User: An arginine on one of the target's helices takes hydrogen bonds from two neighbouring residues of this nanobody. The target is a WGR domain-containing protein from Streptosporangiaceae, possibly just one domain of it.

Target: MVRAIGWELHYRDASANSNKVYRVIVTHRLLITNYAKYGALGQFQFQALPSLAQVRDRAVRITTEKERKGYRASRPVTEFEIALDDYSEVCDGDQGVQRHVRQRILDNLLAAAPELTHD

Starting nanobody: EVQLVESGGGLVQAGGSLRLSCAASGSSVSSNFMGWYRQAPGKQRVVVASITPGGAPSYSNSVKGRFTISRDNAKNTVYLQMNSLKPEDTAVYYCWLLDENLVRYWGQGTQVTVSS

The two are predicted to dock like this:
């Protein structure tokens, strides 16, 4: 298993019929972003960077930019795991990354990360 | 090594206020995710509030509008201002930090007790 850190941002504007999420996942040298309509698998981007520091800095910058645009946290920063085989397939680049690998990565984040809800 | 020291807990009447502090050493509060969890008697530790490196706060629904997370970069300290306290807020409050290598650290906790 490979350790990952992920969080989720949510944008909702009923007047514009907009209900979408942006997810950021940080690993050793891989930045994973996912942009989706609420409830959908959406689109993934996988970016390898020279260092964890650069992955983290890019992830923080993207998060700040989304927050300025009206996204708000809908799941807090959360530790989770990615299966080694899935991580290896993602590290070989976007070409060849199967839909079910993307779905497993997303499912692992969402299972680990609590929603921000009322009590 | 990273160390987090909470302070400011205590006994307070319902409707009152408290301010918790979390002084960090060995890592900067300005460059890291930080936040607060709490654990009520017989319950699991749950999220209360967090703050991103960019300074954006988030809150659980149970405390939104009543609690405010903030930080003072010069003092390397994170705060939780707790207003309109309820007996349901009674818990041990834990500060946490996620460092530059994405390692999570916890404080030892501070007790908050809200009497009716």

How do they fit together?

Model: Every structure and binding effect here comes from a computer model, not from measurement. With each chain numbered sequentially, that arginine is target R56, held by S31 and N32 of the binder's CDR1. Binder F33 lies against target W7 and V77, CDR2 meets helical target residues V60 and E67, and CDR3 reaches target strand residues R3, I5 and E79.

User: What does the mutation R104T do in CDR3?

Model: It gives a predicted gain and becomes the incumbent, the design to beat. The salt bridge to target E79 disappears, and threonine only grazes that residue and target R3. Meanwhile binder F33 picks up target T63, and binder L102 picks up target R56. Removing a long, positive side chain near target R3 may let the binder settle better.

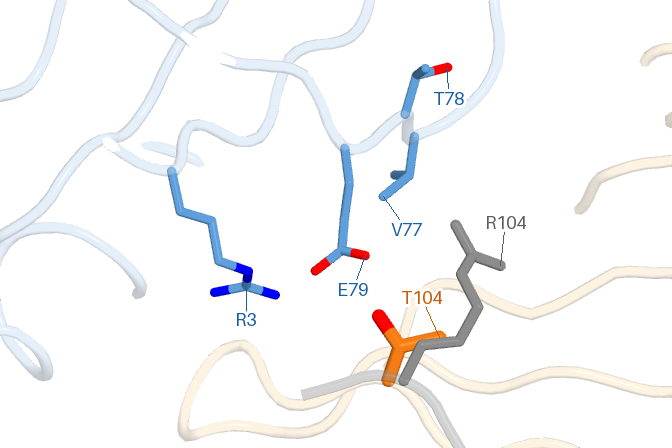
R104T beside target R3 and E79, with the old side chain gray, the new one orange and target residues blue. Throughout, dashed lines are the polar contacts of just the one model drawn; a bond that most other predictions lack is treated as absent in the text.

User: And W96L, also in CDR3?

Model: A predicted loss, so tryptophan stays. Its broad ring rests on target V77, whereas leucine makes no lasting contact. The smaller side chain probably cannot span the gap.

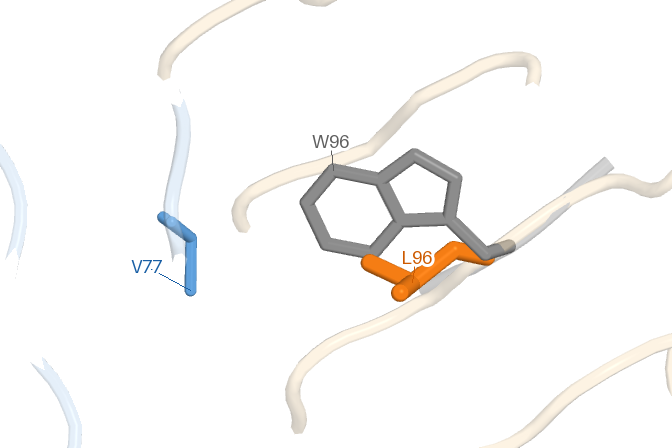
W96L with target V77.

User: How does A56Y/L102F fare?

Model: This candidate brings a predicted gain and takes over as incumbent. In CDR2, alanine hardly reaches target E67 and R72, while tyrosine lies against both. In CDR3, phenylalanine keeps leucine's backbone hydrogen bond to target R3 and its packing on target V26, L52 and R56, and adds target V55. Both rings plausibly fill spare room, though their contributions cannot be separated.

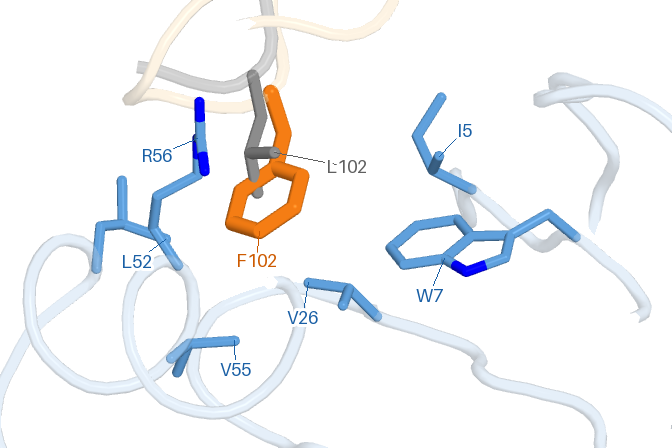
L102F among target V26, L52, V55 and R56.

User: What about Y56F/V103A?

Model: The prediction is essentially unchanged, and the incumbent stands. Phenylalanine covers target E67 and R72 as tyrosine does, suggesting the hydroxyl is dispensable. In CDR3, valine and alanine alike only brush target R3.

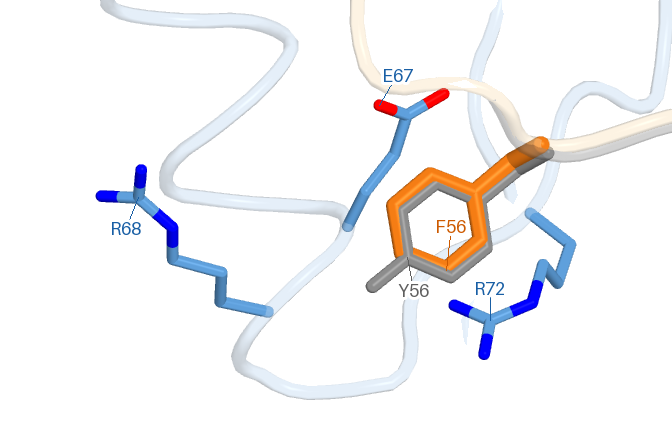
Y56F beside target E67 and R72.

User: And V103P?

Model: That causes a large predicted loss. Valine's faint contact with target R3 goes, and neighbouring binder F102 loses its backbone bond to R3 and its packing on target V55, gaining target I5. Binder S58 also stops packing on target A73. Since alanine is tolerated here, proline's rigid backbone probably distorts the loop.

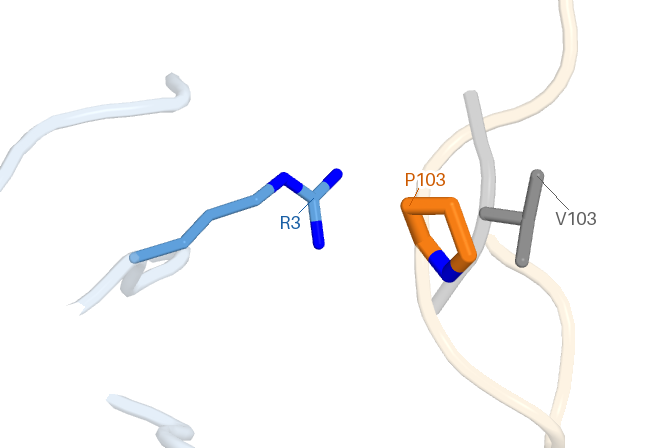
V103P near target R3.

User: What happens with N32D/Y56A?

Model: The predicted loss is large. Binder N32 in CDR1 hydrogen-bonds to target R56, but aspartate scarcely touches it, despite the attractive charge. Alanine keeps target E67 and gives up target R72. Either change could be responsible.

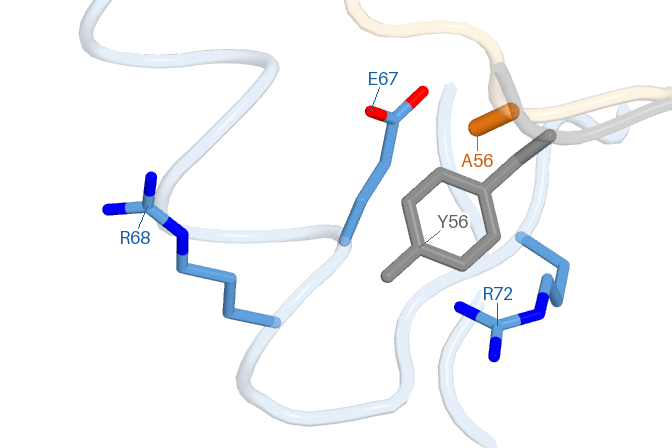
Y56A beside target E67 and R72.

User: How about L98K/D99Y in CDR3?

Model: This candidate suffers a large predicted loss. Leucine packs on target I5 and V77; lysine keeps only V77, adding a bond to its backbone. Tyrosine bonds to and packs on target R56, which aspartate hardly meets, and binder E100 gains a salt bridge there. However, binder N32 loses its bond to that arginine, and binder F102 leaves target V55. The new polar contacts may not repay displacing the old ones and putting a charge on a hydrophobic patch.

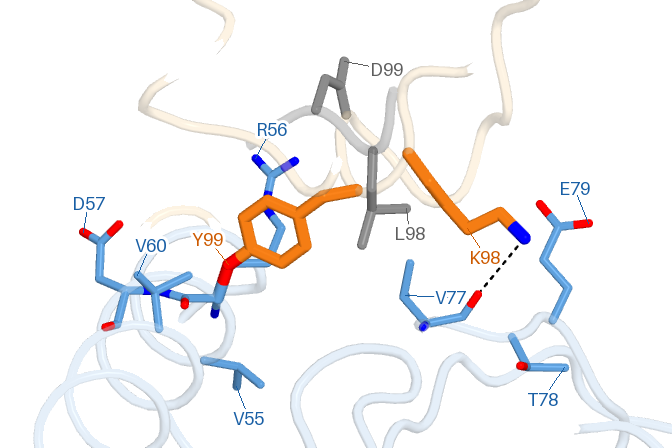
L98K/D99Y with target R56 and V77.

User: What comes of F33D/Y59G?

Model: A large predicted loss, with no reliable placement of the binder. In the incumbent, F33 covers target W7, T63 and V77, and Y59 in CDR2 bonds backbone to backbone with target T117. Aspartate suits that largely nonpolar surface poorly and glycine may loosen CDR2, but new contacts cannot be read.

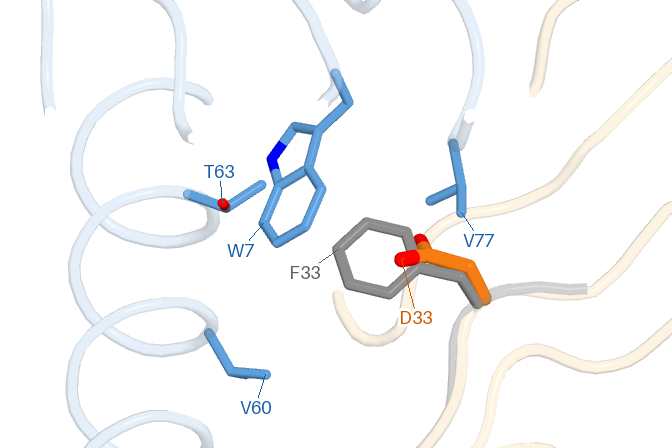
F33D laid onto the earlier design's pose, with target W7, T63 and V77.

User: And S58D/Y59L in CDR2?

Model: The model predicts a large loss. Serine bonds to the backbone of target A73 and packs on target A73 and L116. Aspartate keeps the A73 contacts but trades L116 for target R72. Leucine lacks tyrosine's backbone bond to target T117, and binder framework residue V47 leaves target P114. The hold on the target's C-terminal tail seems to slip.

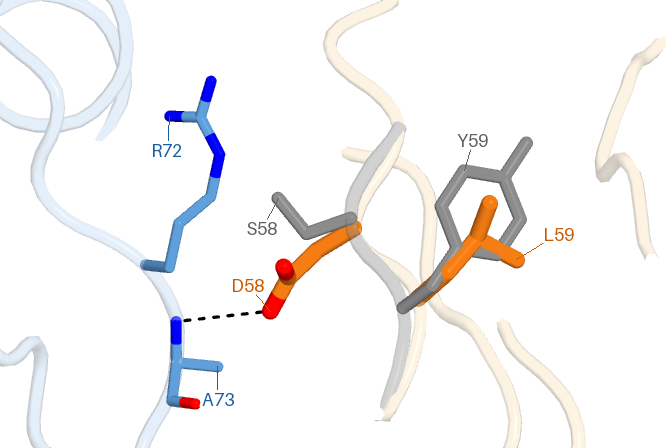
S58D/Y59L near target R72 and A73, with the old binder laid onto the new pose.

User: What about S58I/Y59H?

Model: It too gives a large predicted loss. Isoleucine packs on target A73 and L116 but cannot supply serine's hydrogen bond. Histidine merely skims L116, and the bond to target T117 is gone. Although that bond uses the backbone, the tyrosine side chain may help position it.

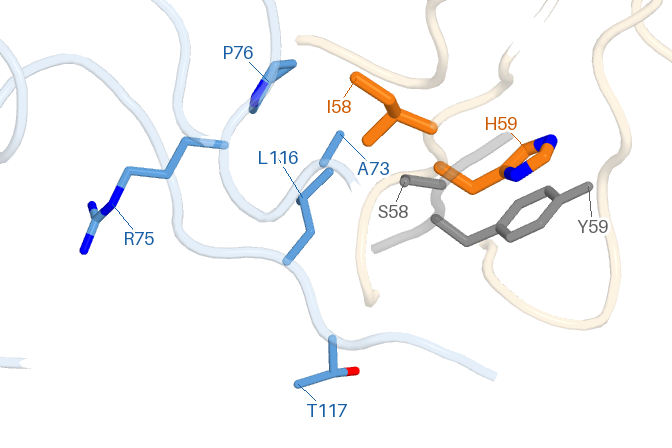
S58I/Y59H with target A73, L116 and T117.

User: How does Y56T/F102L compare?

Model: It shows a large predicted loss. Threonine keeps target R72 but not E67, leucine gives up target V55, and binder L98 comes off target V77. This fits the idea that the rings fill useful space, without showing which matters more.

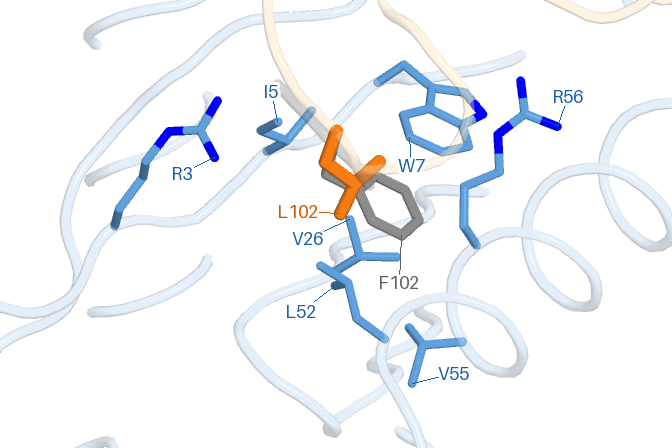
F102L among target V26, L52, V55 and R56.

User: And S58M alone?

Model: The result is a predicted loss. Methionine packs on target W7, A73, P76 and V77, but serine's hydrogen bond to A73 and contact with target L116 vanish. The binder shifts, pulling its N32 from target R56 and its V47 from the target's tail. The longer side chain apparently finds room only by moving the whole nanobody.

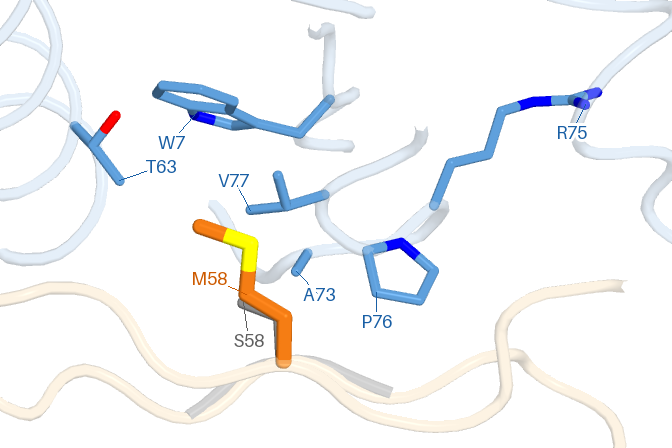
S58M with target W7, A73, P76 and V77, the old binder laid onto the new pose.

User: What does Y56R/E100Q do?

Model: A loss is predicted. Arginine still packs on target E67 and R72, but brings its positive charge close to R72, a likely cost. At binder position 100 in CDR3, glutamate and glutamine both have only marginal contact with target R56.

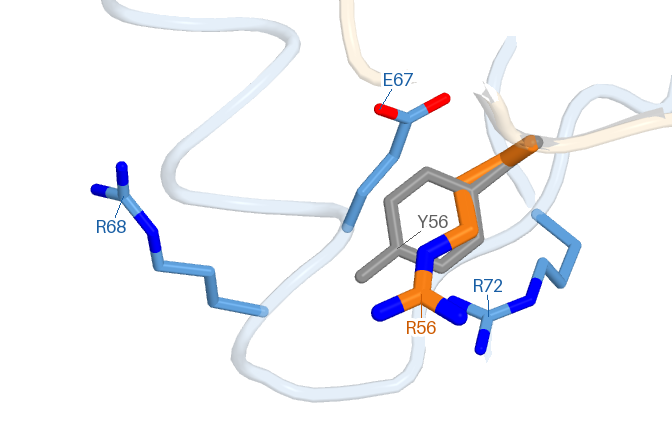
Y56R beside target E67 and R72.

User: And Y56P/Y59E?

Model: This pair produces a large predicted loss. Proline meets target R68 instead of E67 and R72, and glutamate loses the bond to target T117. The binder shifts, bringing its framework K64 near the like charge of target R72. Either mutation could be unsettling CDR2.

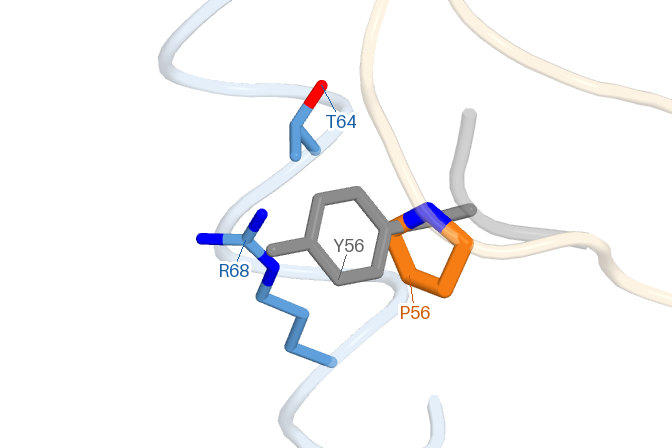
Y56P with target T64 and R68, the old binder laid onto the new pose.

User: How does Y56S/N101L turn out?

Model: It is a predicted loss. Leucine in CDR3 packs on target L52, which asparagine only grazes. Serine, however, keeps target E67 without R72, and binder S58 stops packing on target A73. The added hydrophobic contact seems not to offset the missing ring.

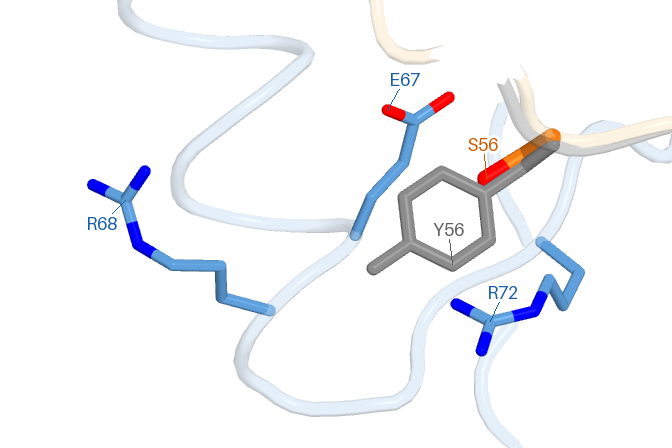
Y56S beside target E67 and R72.

User: What about P53L/Y56H in CDR2?

Model: The candidate registers a predicted loss. Leucine packs on target V60 as proline does, and histidine retains target E67 and R72. Binder S58 loses its packing on target A73, but binder G54 gains a backbone bond to E67. The contacts offer no clear explanation.

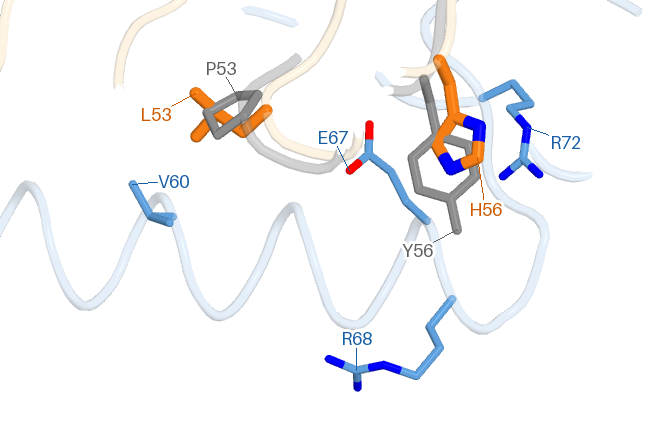
P53L/Y56H with target V60, E67 and R72.

User: And S58K/Y59D?

Model: That makes for a large predicted loss. Lysine packs on target A73 and L116 without serine's hydrogen bond, and aspartate only brushes the tail, losing the bond to target T117. Binder V47 leaves target L116, and binder L98 leaves target V77. New hydrogen bonds to target E115 and R3 apparently do not compensate.

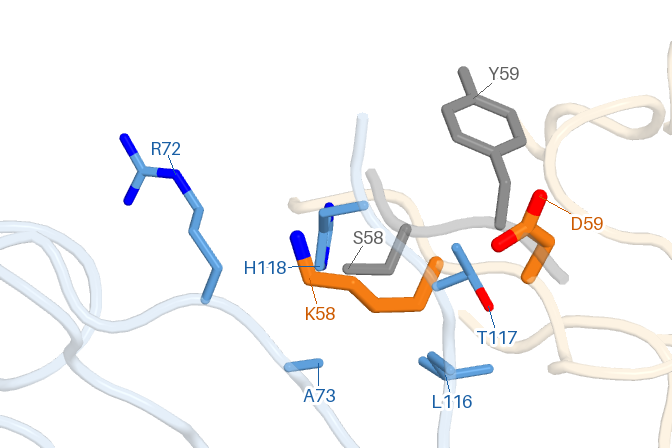
S58K/Y59D with target A73, L116 and T117.

User: Which design is best overall?

Model: The incumbent carrying A56Y/L102F/R104T, a large predicted gain over the start. Its interface is modelled with confidence, and here binder T104 hydrogen-bonds to target E79.

Final nanobody: EVQLVESGGGLVQAGGSLRLSCAASGSSVSSNFMGWYRQAPGKQRVVVASITPGGYPSYSNSVKGRFTISRDNAKNTVYLQMNSLKPEDTAVYYCWLLDENFVTYWGQGTQVTVSS

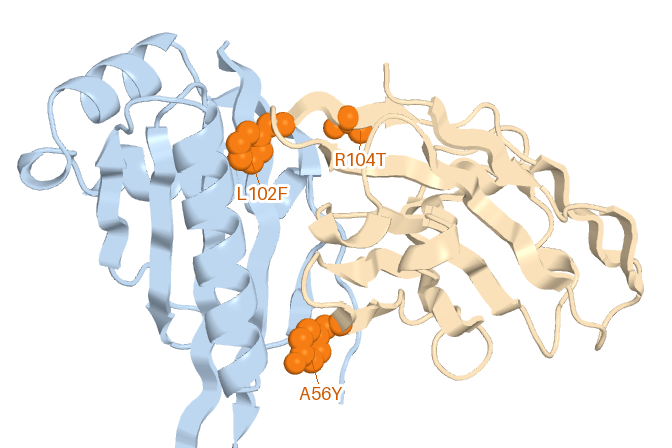
The whole final complex, target pale blue and binder pale orange, with side chains that differ from the start as orange spheres.

User: So what does this target want from a binder?

Model: The predictions favor large hydrophobic side chains on its nonpolar surface: binder F33, W96 and L98 around target V77, and binder F102 against target V26, L52, V55 and R56. At binder position 56 they favor tyrosine or phenylalanine across target E67 and R72, and at 104, threonine over arginine.

They also favor preserving the hydrogen bonds from binder S31 and N32 to target R56, from the small binder S58 to target A73, and from binder Y59 to target T117, with binder V47 against the tail.

They disfavor proline at binder position 103, a smaller side chain at 96 and a bulky one at 58. Charges at binder positions 33, 56 and 98 and replacements for Y59 also look unfavorable, though these appear only alongside other mutations. New contacts seem to help most when they leave the existing ones in place.